# Minibinder substitutions against a rhodanese domain protein

The binder covered a largely nonpolar surface on a rhodanese domain-containing protein from Pseudomonadota: one face of a helix, the loops beside it, and an exposed stretch of backbone.

Target sequence: MKLIKWLFVLGTLAVLPTVGQAQNKSEAQTEVACGTIDMLGLEALINSKAPFVLIDARTDKYFDGTLIAGAKRLSVESSQADVEKLLPSKDALIVVYCAGVGCPASKMMAGRLIKEGYKNVIDYHHGIREWKANNKPIEKL

Starting 64-residue minibinder: QKFYYEKGGRREPLRFPREVFEEIDVRDDDEIVVTFRGETFRFKNITATALSLIFYHIAKSLLQ

Computed backbone of the complex, before any changes:
């Protein structure tokens, strides 16, 4: 049944409102506009050398000086100029993360980016806490 | 099931190399589960365009 949603999205969903109509009923109440990727998917994407932008959405208050390797910082407090400087293409593949499951910042930043016209925004919901717990590559600022 | 990606403003079908991926499963919670060499990649609520971009690059790198 979810295959029909995909076909409809491929066809004409660019003209739908931000939350969509019939195809997005269950997603309209939650995160309909933003998909998620798991840790192994993100690792595989990084290792593929794909052109994408990885964003740490933590605000300064919650940032601990460490990043998933290759990430750049950008939050809901960032100016539009700073967003557009880092993300000049609306078609870019973008992955946003924050501290972990209880951190709302990645969902909020993803929602902002979608409102600003970015088409391919994805949330790594389990965040840097899971990444560190599994000894995946990080950068220290 | 077929996925698409956009190239130069045209939609191009992405043919999954199913020989590389053991299983693609669409579950009730809008989760897509992809298995390759015993590892599992999970995506939720992802657009067909984003999924196609991700898998194009992952599959290309894994077939080297």
């Amino acid at each position: 049944m979810k295959l029909i949603k995909w076909l409809f999205v491929l066809g004409t969903l660019a003209v739908l409102p931000t939350v969509g109509q019939a195809q997005n009923k269950s997603e309209a109440q939650t995160e309909v506009a933003c998909g998620t990727i798991d840790m192994l998917g993100l690792e595989a994407l990084i290792n593929s050398k794909a052109p994408f932008v990885l964003i740490d959405a933590r605000t300064d208050k919650y940032f601990d000086g460490t990043l998933i390797a290759g990430a750049k910082r950008l939050s809901v407090e960032s100016s539009q100029a700073d967003v557009e400087k880092l993300l000049p293409s609306k078609d870019a593949l973008i992955v946003v993360y924050c501290a972990g499951v209880g951190c709302p910042a990645s969902k909020m930043m993803a929602g902002r980016l979608i409102k600003e016209g970015y088409k391919n925004v994805i949330d790594y919901h389990h965040g840097i806490r899971e990444w560190k717990a599994n000894n995946k590559p990080i950068e220290k600022l | 099931q077929k996925f698409y990606y956009e190239k130069g403003g045209r939609r191009e079908p992405l043919r999954f190399p199913r020989e590389v991926f053991e299983e693609i499963d669409v579950r009730d919670d809008d989760e897509i589960v992809v298995t390759f060499r015993g590892e599992t990649f999970r995506f939720k609520n992802i657009t067909a365009t984003a999924l196609s971009l991700i898998f194009y690059h992952i599959a290309k790198s894994l077939l080297q």

All structures and effects on binding were computed, so they are plausible estimates rather than measurements.

In the starting model, the binder's fifth strand and following loop formed backbone hydrogen bonds with target Gly35, Thr36 and Asp38, while its helix lay across target Ala44, Leu45, Pro51 and Leu93. Each mutant was made from the best design so far, called the parent. Residues belong to the binder unless marked as the target's.

## T49R

The binder was changed by T49R, at a helix position that grazed target Asn120. No net effect on binding was predicted, and the parent stayed. Arg49 rested more fully against that asparagine in a shifted pose, apparently to little benefit.

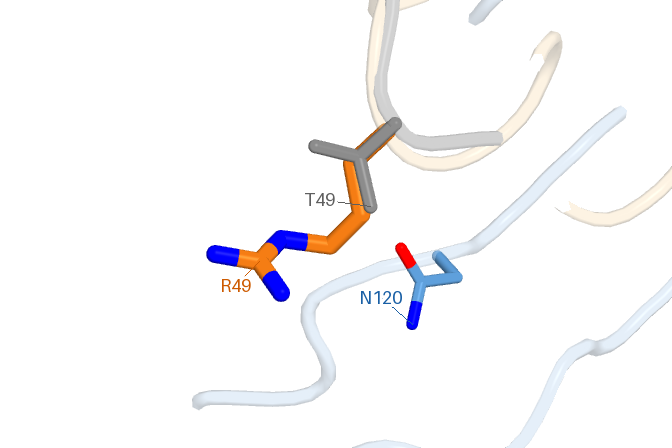
T49R beside target Asn120, with the old side chain gray, the new one orange and the target blue. Dashes in these pictures mark polar contacts in a single prediction; the text follows the consensus of the predictions, so the two can differ.

## Q1M, N45K and I46H

These substitutions replaced three loop residues. Gln1 had brushed target Trp6, Asn45 had shared a backbone hydrogen bond with target Gly35, and Ile46 had grazed target Gly35 and Ile122. The mutant was predicted to perform worse than the parent. It could not be placed reliably on the target, leaving the cause unresolved.

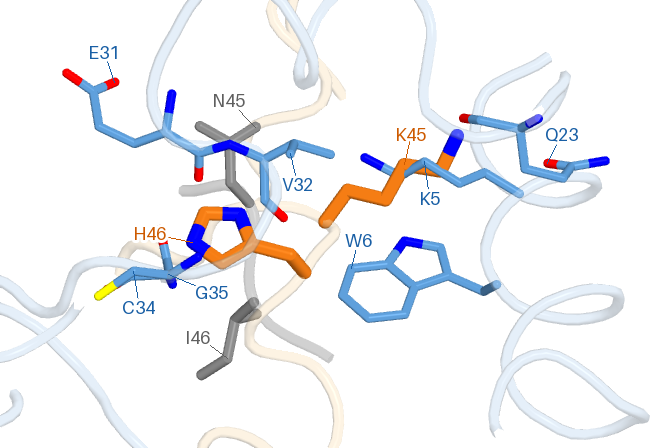
I46H and N45K laid onto the parent's pose, near target residues including Trp6, Cys34 and Gly35.

## Y4F, D28E and F43Q

Tyr4 and Asp28 had no lasting target contact, whereas Phe43, on the fifth strand, lay against target Ile37. Together, the substitutions left a weaker predicted binder, with no dependable pose. A polar glutamine may have suited that isoleucine poorly, although F43Q was not tested alone.

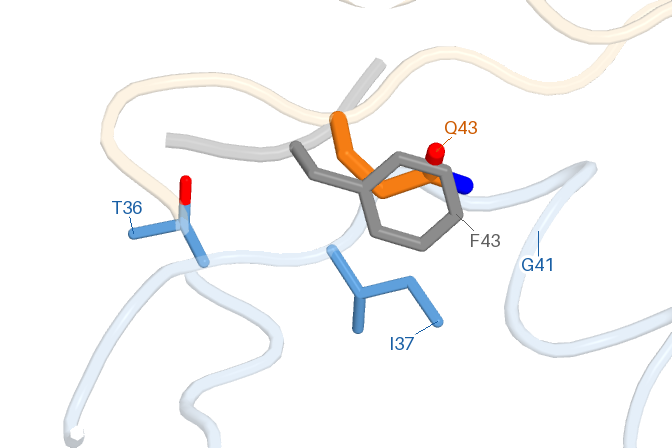
F43Q with target Thr36, Ile37 and Gly41.

## Q1R, R42K and I46V

Arg42 had hydrogen-bonded to target Asp38, while Gln1 skimmed target Trp6 and Ile46 skimmed target Gly35 and Ile122. For this mutant, modelled binding persisted about unchanged, and the parent was retained. Lys42 preserved the hydrogen bonds, as backbone pairing would allow. Val46 sat more snugly on the same neighbors, and Arg1 made no steady contact.

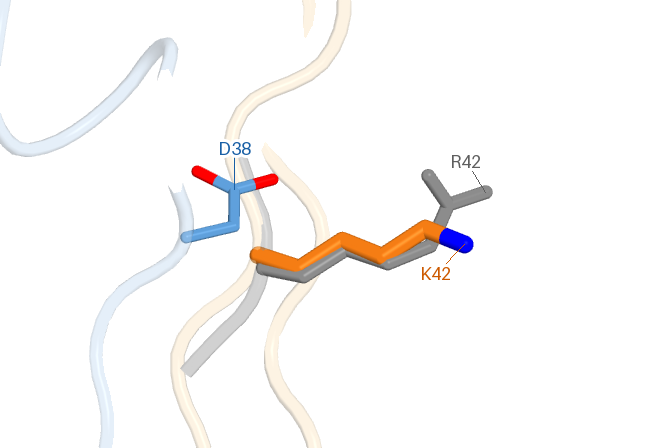
R42K beside target Asp38.

## F41M

F41M changed a fifth-strand residue whose ring had covered Leu40, Gly41 and Ala44 of the target helix. A large predicted enhancement followed, and this mutant became the parent.

Met41 still touched target Leu40 and Gly41, and the pose shifted so that Ile46 settled against target Ile122. A flexible, nonpolar chain probably fitted the shallow surface over the glycine better than a rigid ring.

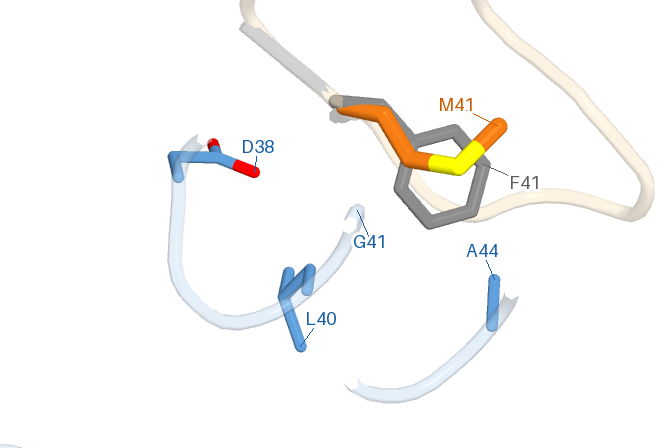
F41M with target Asp38, Leu40, Gly41 and Ala44.

## K44N, N45Y and I54V

Lys44 had paired with the backbone of target Thr36, Asn45 had brushed target Cys34 and Gly35, and Ile54 had reached from the helix to target Leu45 and Leu93. The mutant performed far worse than the parent in prediction, and its placement was uncertain. The shorter valine may have underfilled the space between the leucines, though the other substitutions could also have mattered.

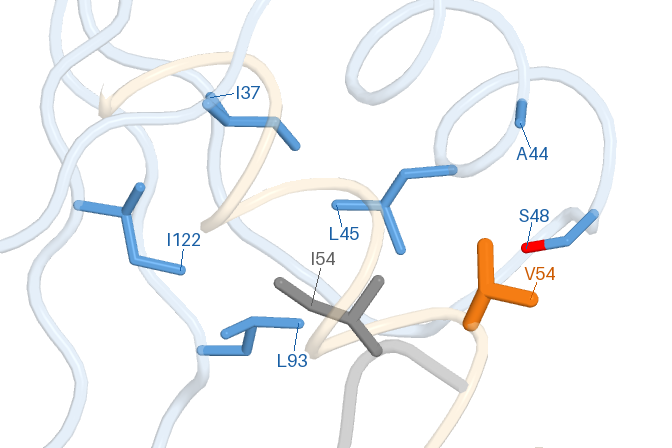
I54V laid onto the parent's pose, near target Ile37, Leu45, Leu93 and Ile122.

## M41N, F43T and K44Q

Along the fifth strand, Met41 had contacted target Leu40 and Gly41, Phe43 target Ile37, and Lys44 the backbone of target Thr36. These substitutions left a much weaker predicted binder. No trustworthy pose emerged, plausibly because two hydrophobic contact residues had become smaller and polar at once.

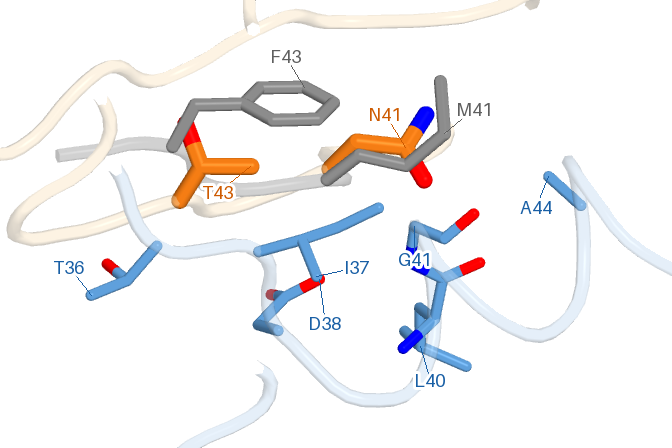
M41N and F43T laid onto the parent's pose, near target Ile37, Leu40 and Gly41.

## M41Q, R42N and A50P

Met41 had rested on target Leu40 and Gly41, Arg42 had bonded to target Asp38, and Ala50 had touched target Ile122. For this mutant, computed binding deteriorated sharply, with no reliable placement. Proline, which lacks a backbone amide hydrogen, may have disturbed the binder's helix, and glutamine put a polar group at a nonpolar contact.

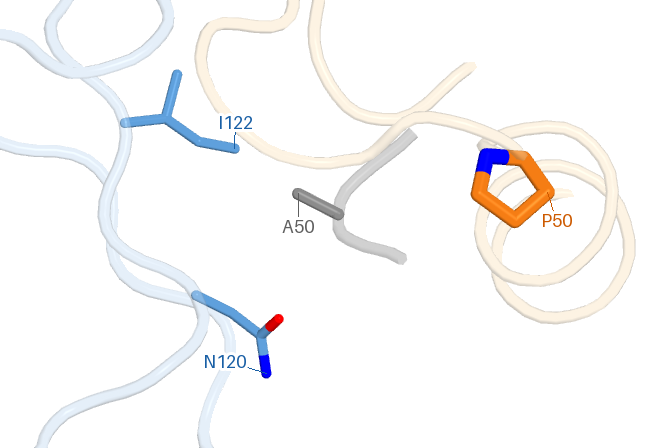
A50P laid onto the parent's pose, near target Asn120 and Ile122.

## M41N and I58M

The binder was changed at Met41, which lay over target Leu40 and Gly41, and at Ile58, a helix residue against target Ala44. Severe impairment was predicted. In a shifted pose, Asn41 kept both neighbors and hydrogen-bonded to the backbone of target Gly41, while Met58 only grazed target Ala44 and Ser48. The new bond apparently did not repay burying a polar amide, loosening the helix contact, or both.

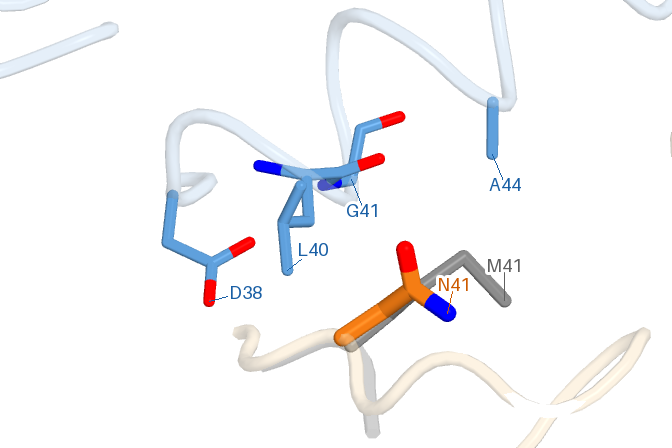
M41N near target Leu40, Gly41 and Ala44, with the parent laid onto the new pose.

## M41Y and I54W

Aromatic rings replaced Met41, on target Leu40 and Gly41, and Ile54, on target Leu45 and Leu93. The mutant was predicted to fare worse than the parent. Tyr41 additionally reached target Ala44. Trp54 hydrogen-bonded to the backbone of target Gly41 and kept target Leu45, but lost target Leu93. The bulky rings may have forced a less favorable pose.

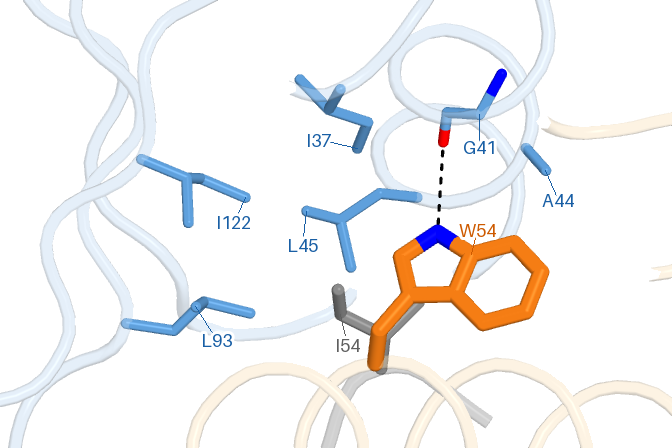
I54W with target Gly41, Leu45 and Leu93 among its neighbors.

## R37L

Arg37 sat in a loop without steady target contact. R37L left the design a weaker binder in the model. The pose moved, but Leu37 made no lasting contact either, so the contacts did not explain the loss.

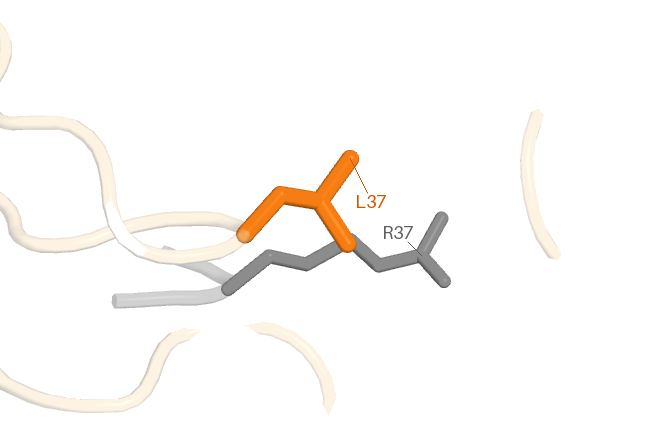
R37L with the parent laid onto the new pose and no target residue near enough to draw.

## I46K, I54V and S61N

Ile46 had leaned on target Ile122, Ile54 on target Leu45 and Leu93, and Ser61 on target Ser48. Binding was expected to deteriorate greatly for this mutant, whose position remained unresolved. A charge beside the target isoleucine and a shorter side chain at position 54 were both plausible causes.

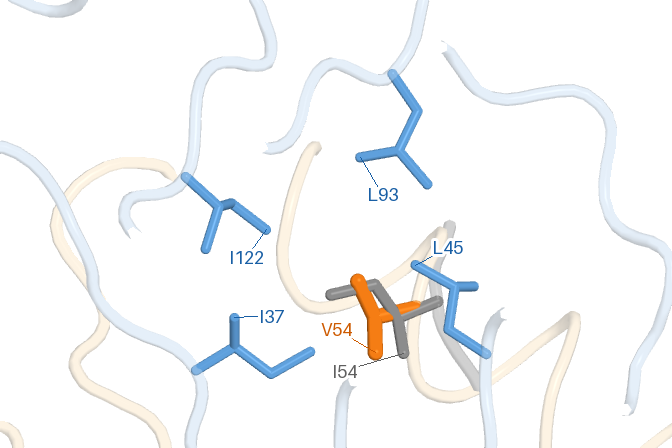
I54V with target Ile37, Leu45, Leu93 and Ile122.

## R42I, K44V and T49R

These substitutions changed Arg42 and Lys44, which had paired with the backbone of target Asp38 and Thr36, and Thr49, which had brushed target Asn120. A large predicted impairment followed, without a dependable pose. Isoleucine and valine normally suit strands, so the loss of long, positive side chains near the target aspartate may have mattered more than backbone preference.

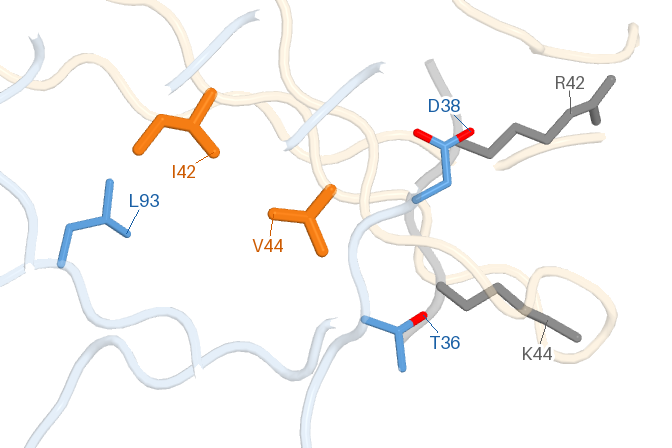
R42I and K44V laid onto the parent's pose, near target Thr36, Asp38 and Leu93.

## F3L and L53F

Phe3, in the N-terminal loop, had no stable contact, and Leu53, in the helix, had only skimmed target Asn120. The mutant was predicted to outperform the parent, and both substitutions were carried forward.

Phe53 lay against target Pro51 and Leu93. In the shifted pose, Leu3 and Val26 met target Trp6, and Gln1 met target Lys5. The broader nonpolar coverage probably helped, though neither substitution was tested alone.

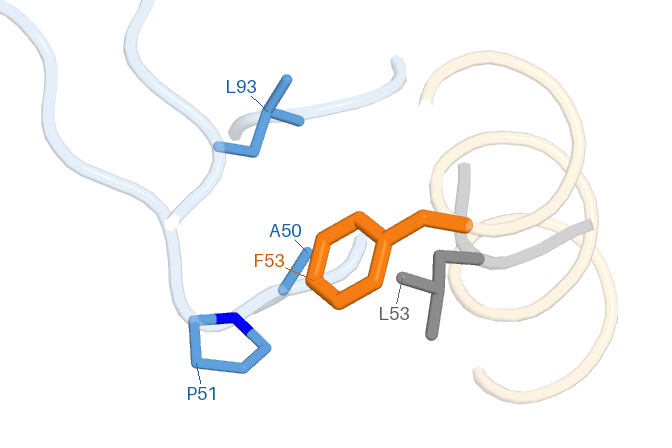
L53F near target Ala50, Pro51 and Leu93, with the previous parent laid onto the new pose.

## L14I and I54T

Leu14 was a loop residue with no steady partner on the target, while Ile54 bridged target Leu45 and Leu93. The pair of substitutions left a far weaker predicted binder. Thr54 retained only target Leu45, and the contacts with target Lys5 and Trp6 disappeared. Threonine was probably too small and polar for this site, although L14I could have contributed.

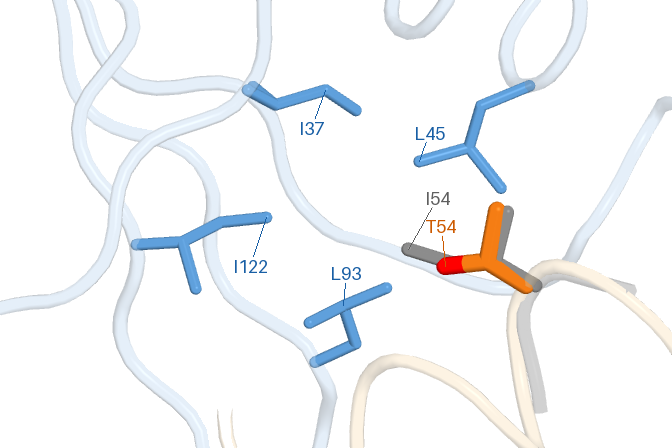
I54T with target Ile37, Leu45, Leu93 and Ile122.

## Y4I, Y5H and E23P

Tyr4 had touched target Leu7, Tyr5 had grazed target Val9, and Glu23 had rested on target Ile4. For this mutant, modelled binding fell steeply. None of the new residues held a contact, and those with target Lys5 and Trp6 also vanished. Proline may have distorted the third strand, or the tyrosines may have supported packing against the target's N-terminal segment.

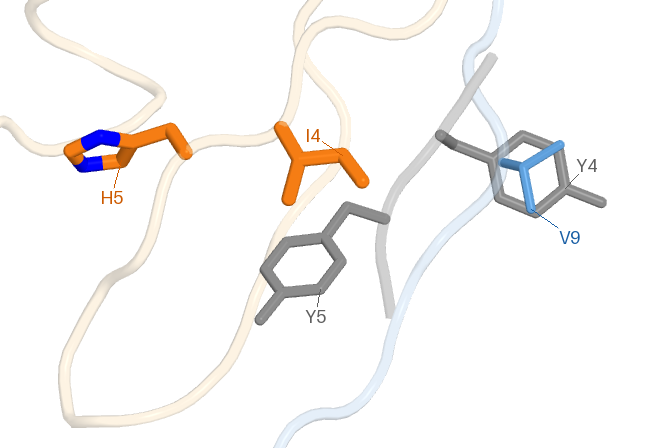
Y4I and Y5H near target Val9, with the parent laid onto the new pose.

## T49R on the F3L, F41M, L53F parent

This parent was changed by T49R, where threonine still lightly touched target Asn120. No net effect was predicted, and the substitution was not kept. Arg49 formed a salt bridge with target Asp91 and Ile58 reached target Leu45, but the contacts with target Lys5 and Trp6 were lost. Gains and losses may have cancelled.

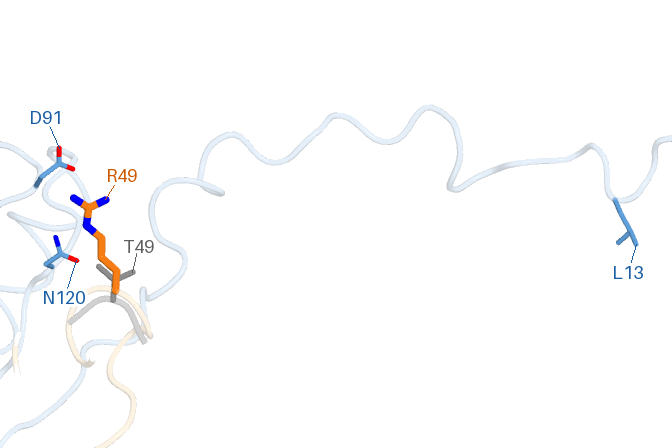
T49R with target Leu13, Asp91 and Asn120.

## Q1R, L3F and D30E

Gln1 had lain against target Lys5 and Leu3 against target Trp6, while loop residue Asp30 had no steady contact. In prediction, the mutant did much worse than the parent. None of the replacements engaged the target, and Val26 lost target Trp6. This suggested that the binder's N-terminus mattered even with Phe53 present, without singling out one substitution.

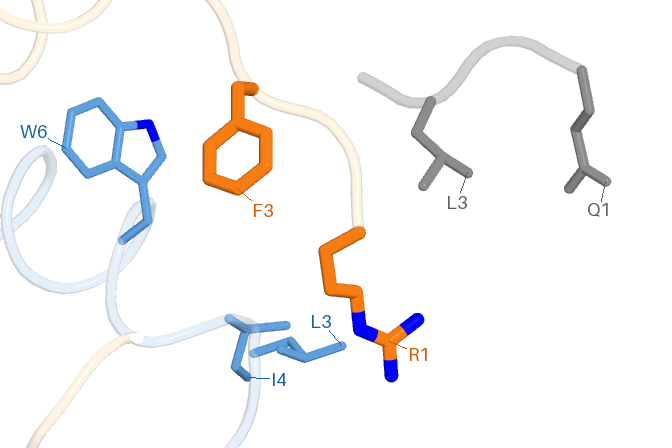
Q1R and L3F near target Leu3, Ile4 and Trp6, with the parent laid onto the new pose.

## Y5D, A48M and S61Q

Tyr5, on the first strand, had brushed target Val9. In the helix, Ala48 had no lasting contact and Ser61 touched target Ser48. These substitutions left a stronger predicted binder, which became the parent.

Met48 reached target Val9, Gln61 kept target Ser48, and Asp5 made no steady contact. Gln1 moved from target Lys5 to target Pro51, Leu3 moved from target Trp6 to target Ala92 and Leu93, and Phe36 lost target Ala44. Methionine's longer nonpolar reach or the repositioned N-terminus may have helped, but their effects could not be separated.

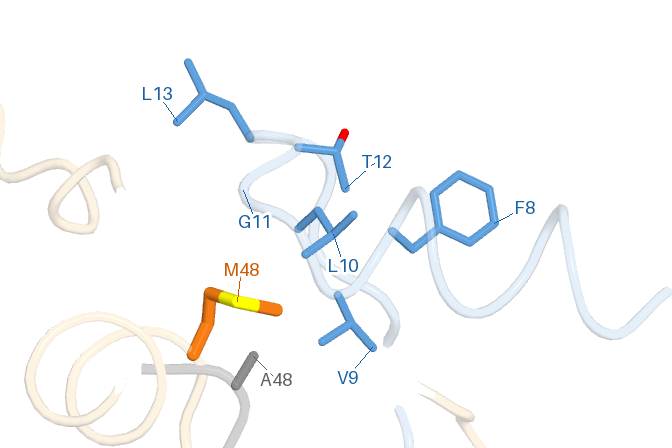
A48M with target residues Phe8 through Leu13, including Val9.

## The combined design: F3L, Y5D, F41M, A48M, L53F and S61Q

The best design overall carried these six substitutions. It was predicted to bind far better than the starting design, with a confidently modelled interface.

Final sequence: QKLYDEKGGRREPLRFPREVFEEIDVRDDDEIVVTFRGETMRFKNITMTALSFIFYHIAKQLLQ

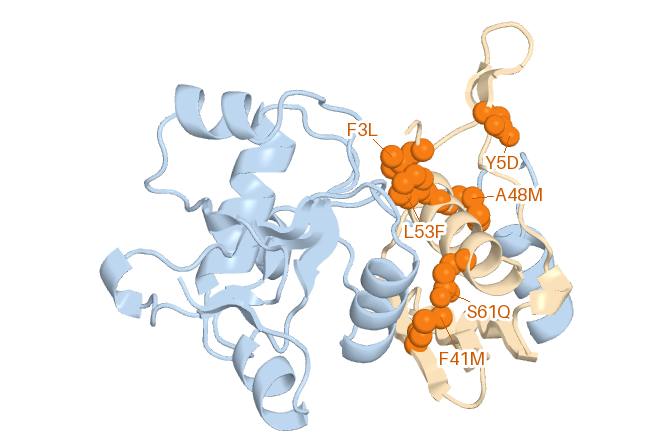
The final complex, with the target pale blue, the binder pale orange and the substituted side chains as orange spheres.

## What the target favored

The predictions favored a strand paired through positions 42 and 44 with target Asp38 and Thr36, with arginine or lysine tolerated at 42. Nonpolar side chains flanked this pairing: phenylalanine at 43 on target Ile37, and flexible methionine at 41 over target Leu40 and Gly41, the only gain traced to a single substitution.

On the helix, they favored isoleucine at 54 between target Leu45 and Leu93, with His57 and Ile58 covering target Pro51 and Ala44. An aromatic ring at 53, methionine at 48 and leucine at loop position 3 extended the nonpolar coverage, though each arrived with other substitutions.

Mutants with polar residues at 41 or 43, smaller or much bulkier residues at 54, or proline in a strand or helix were all disfavored, always in combination with other changes. An added hydrogen bond or salt bridge did not guarantee better predicted binding, which appeared to depend more on well-fitted nonpolar packing.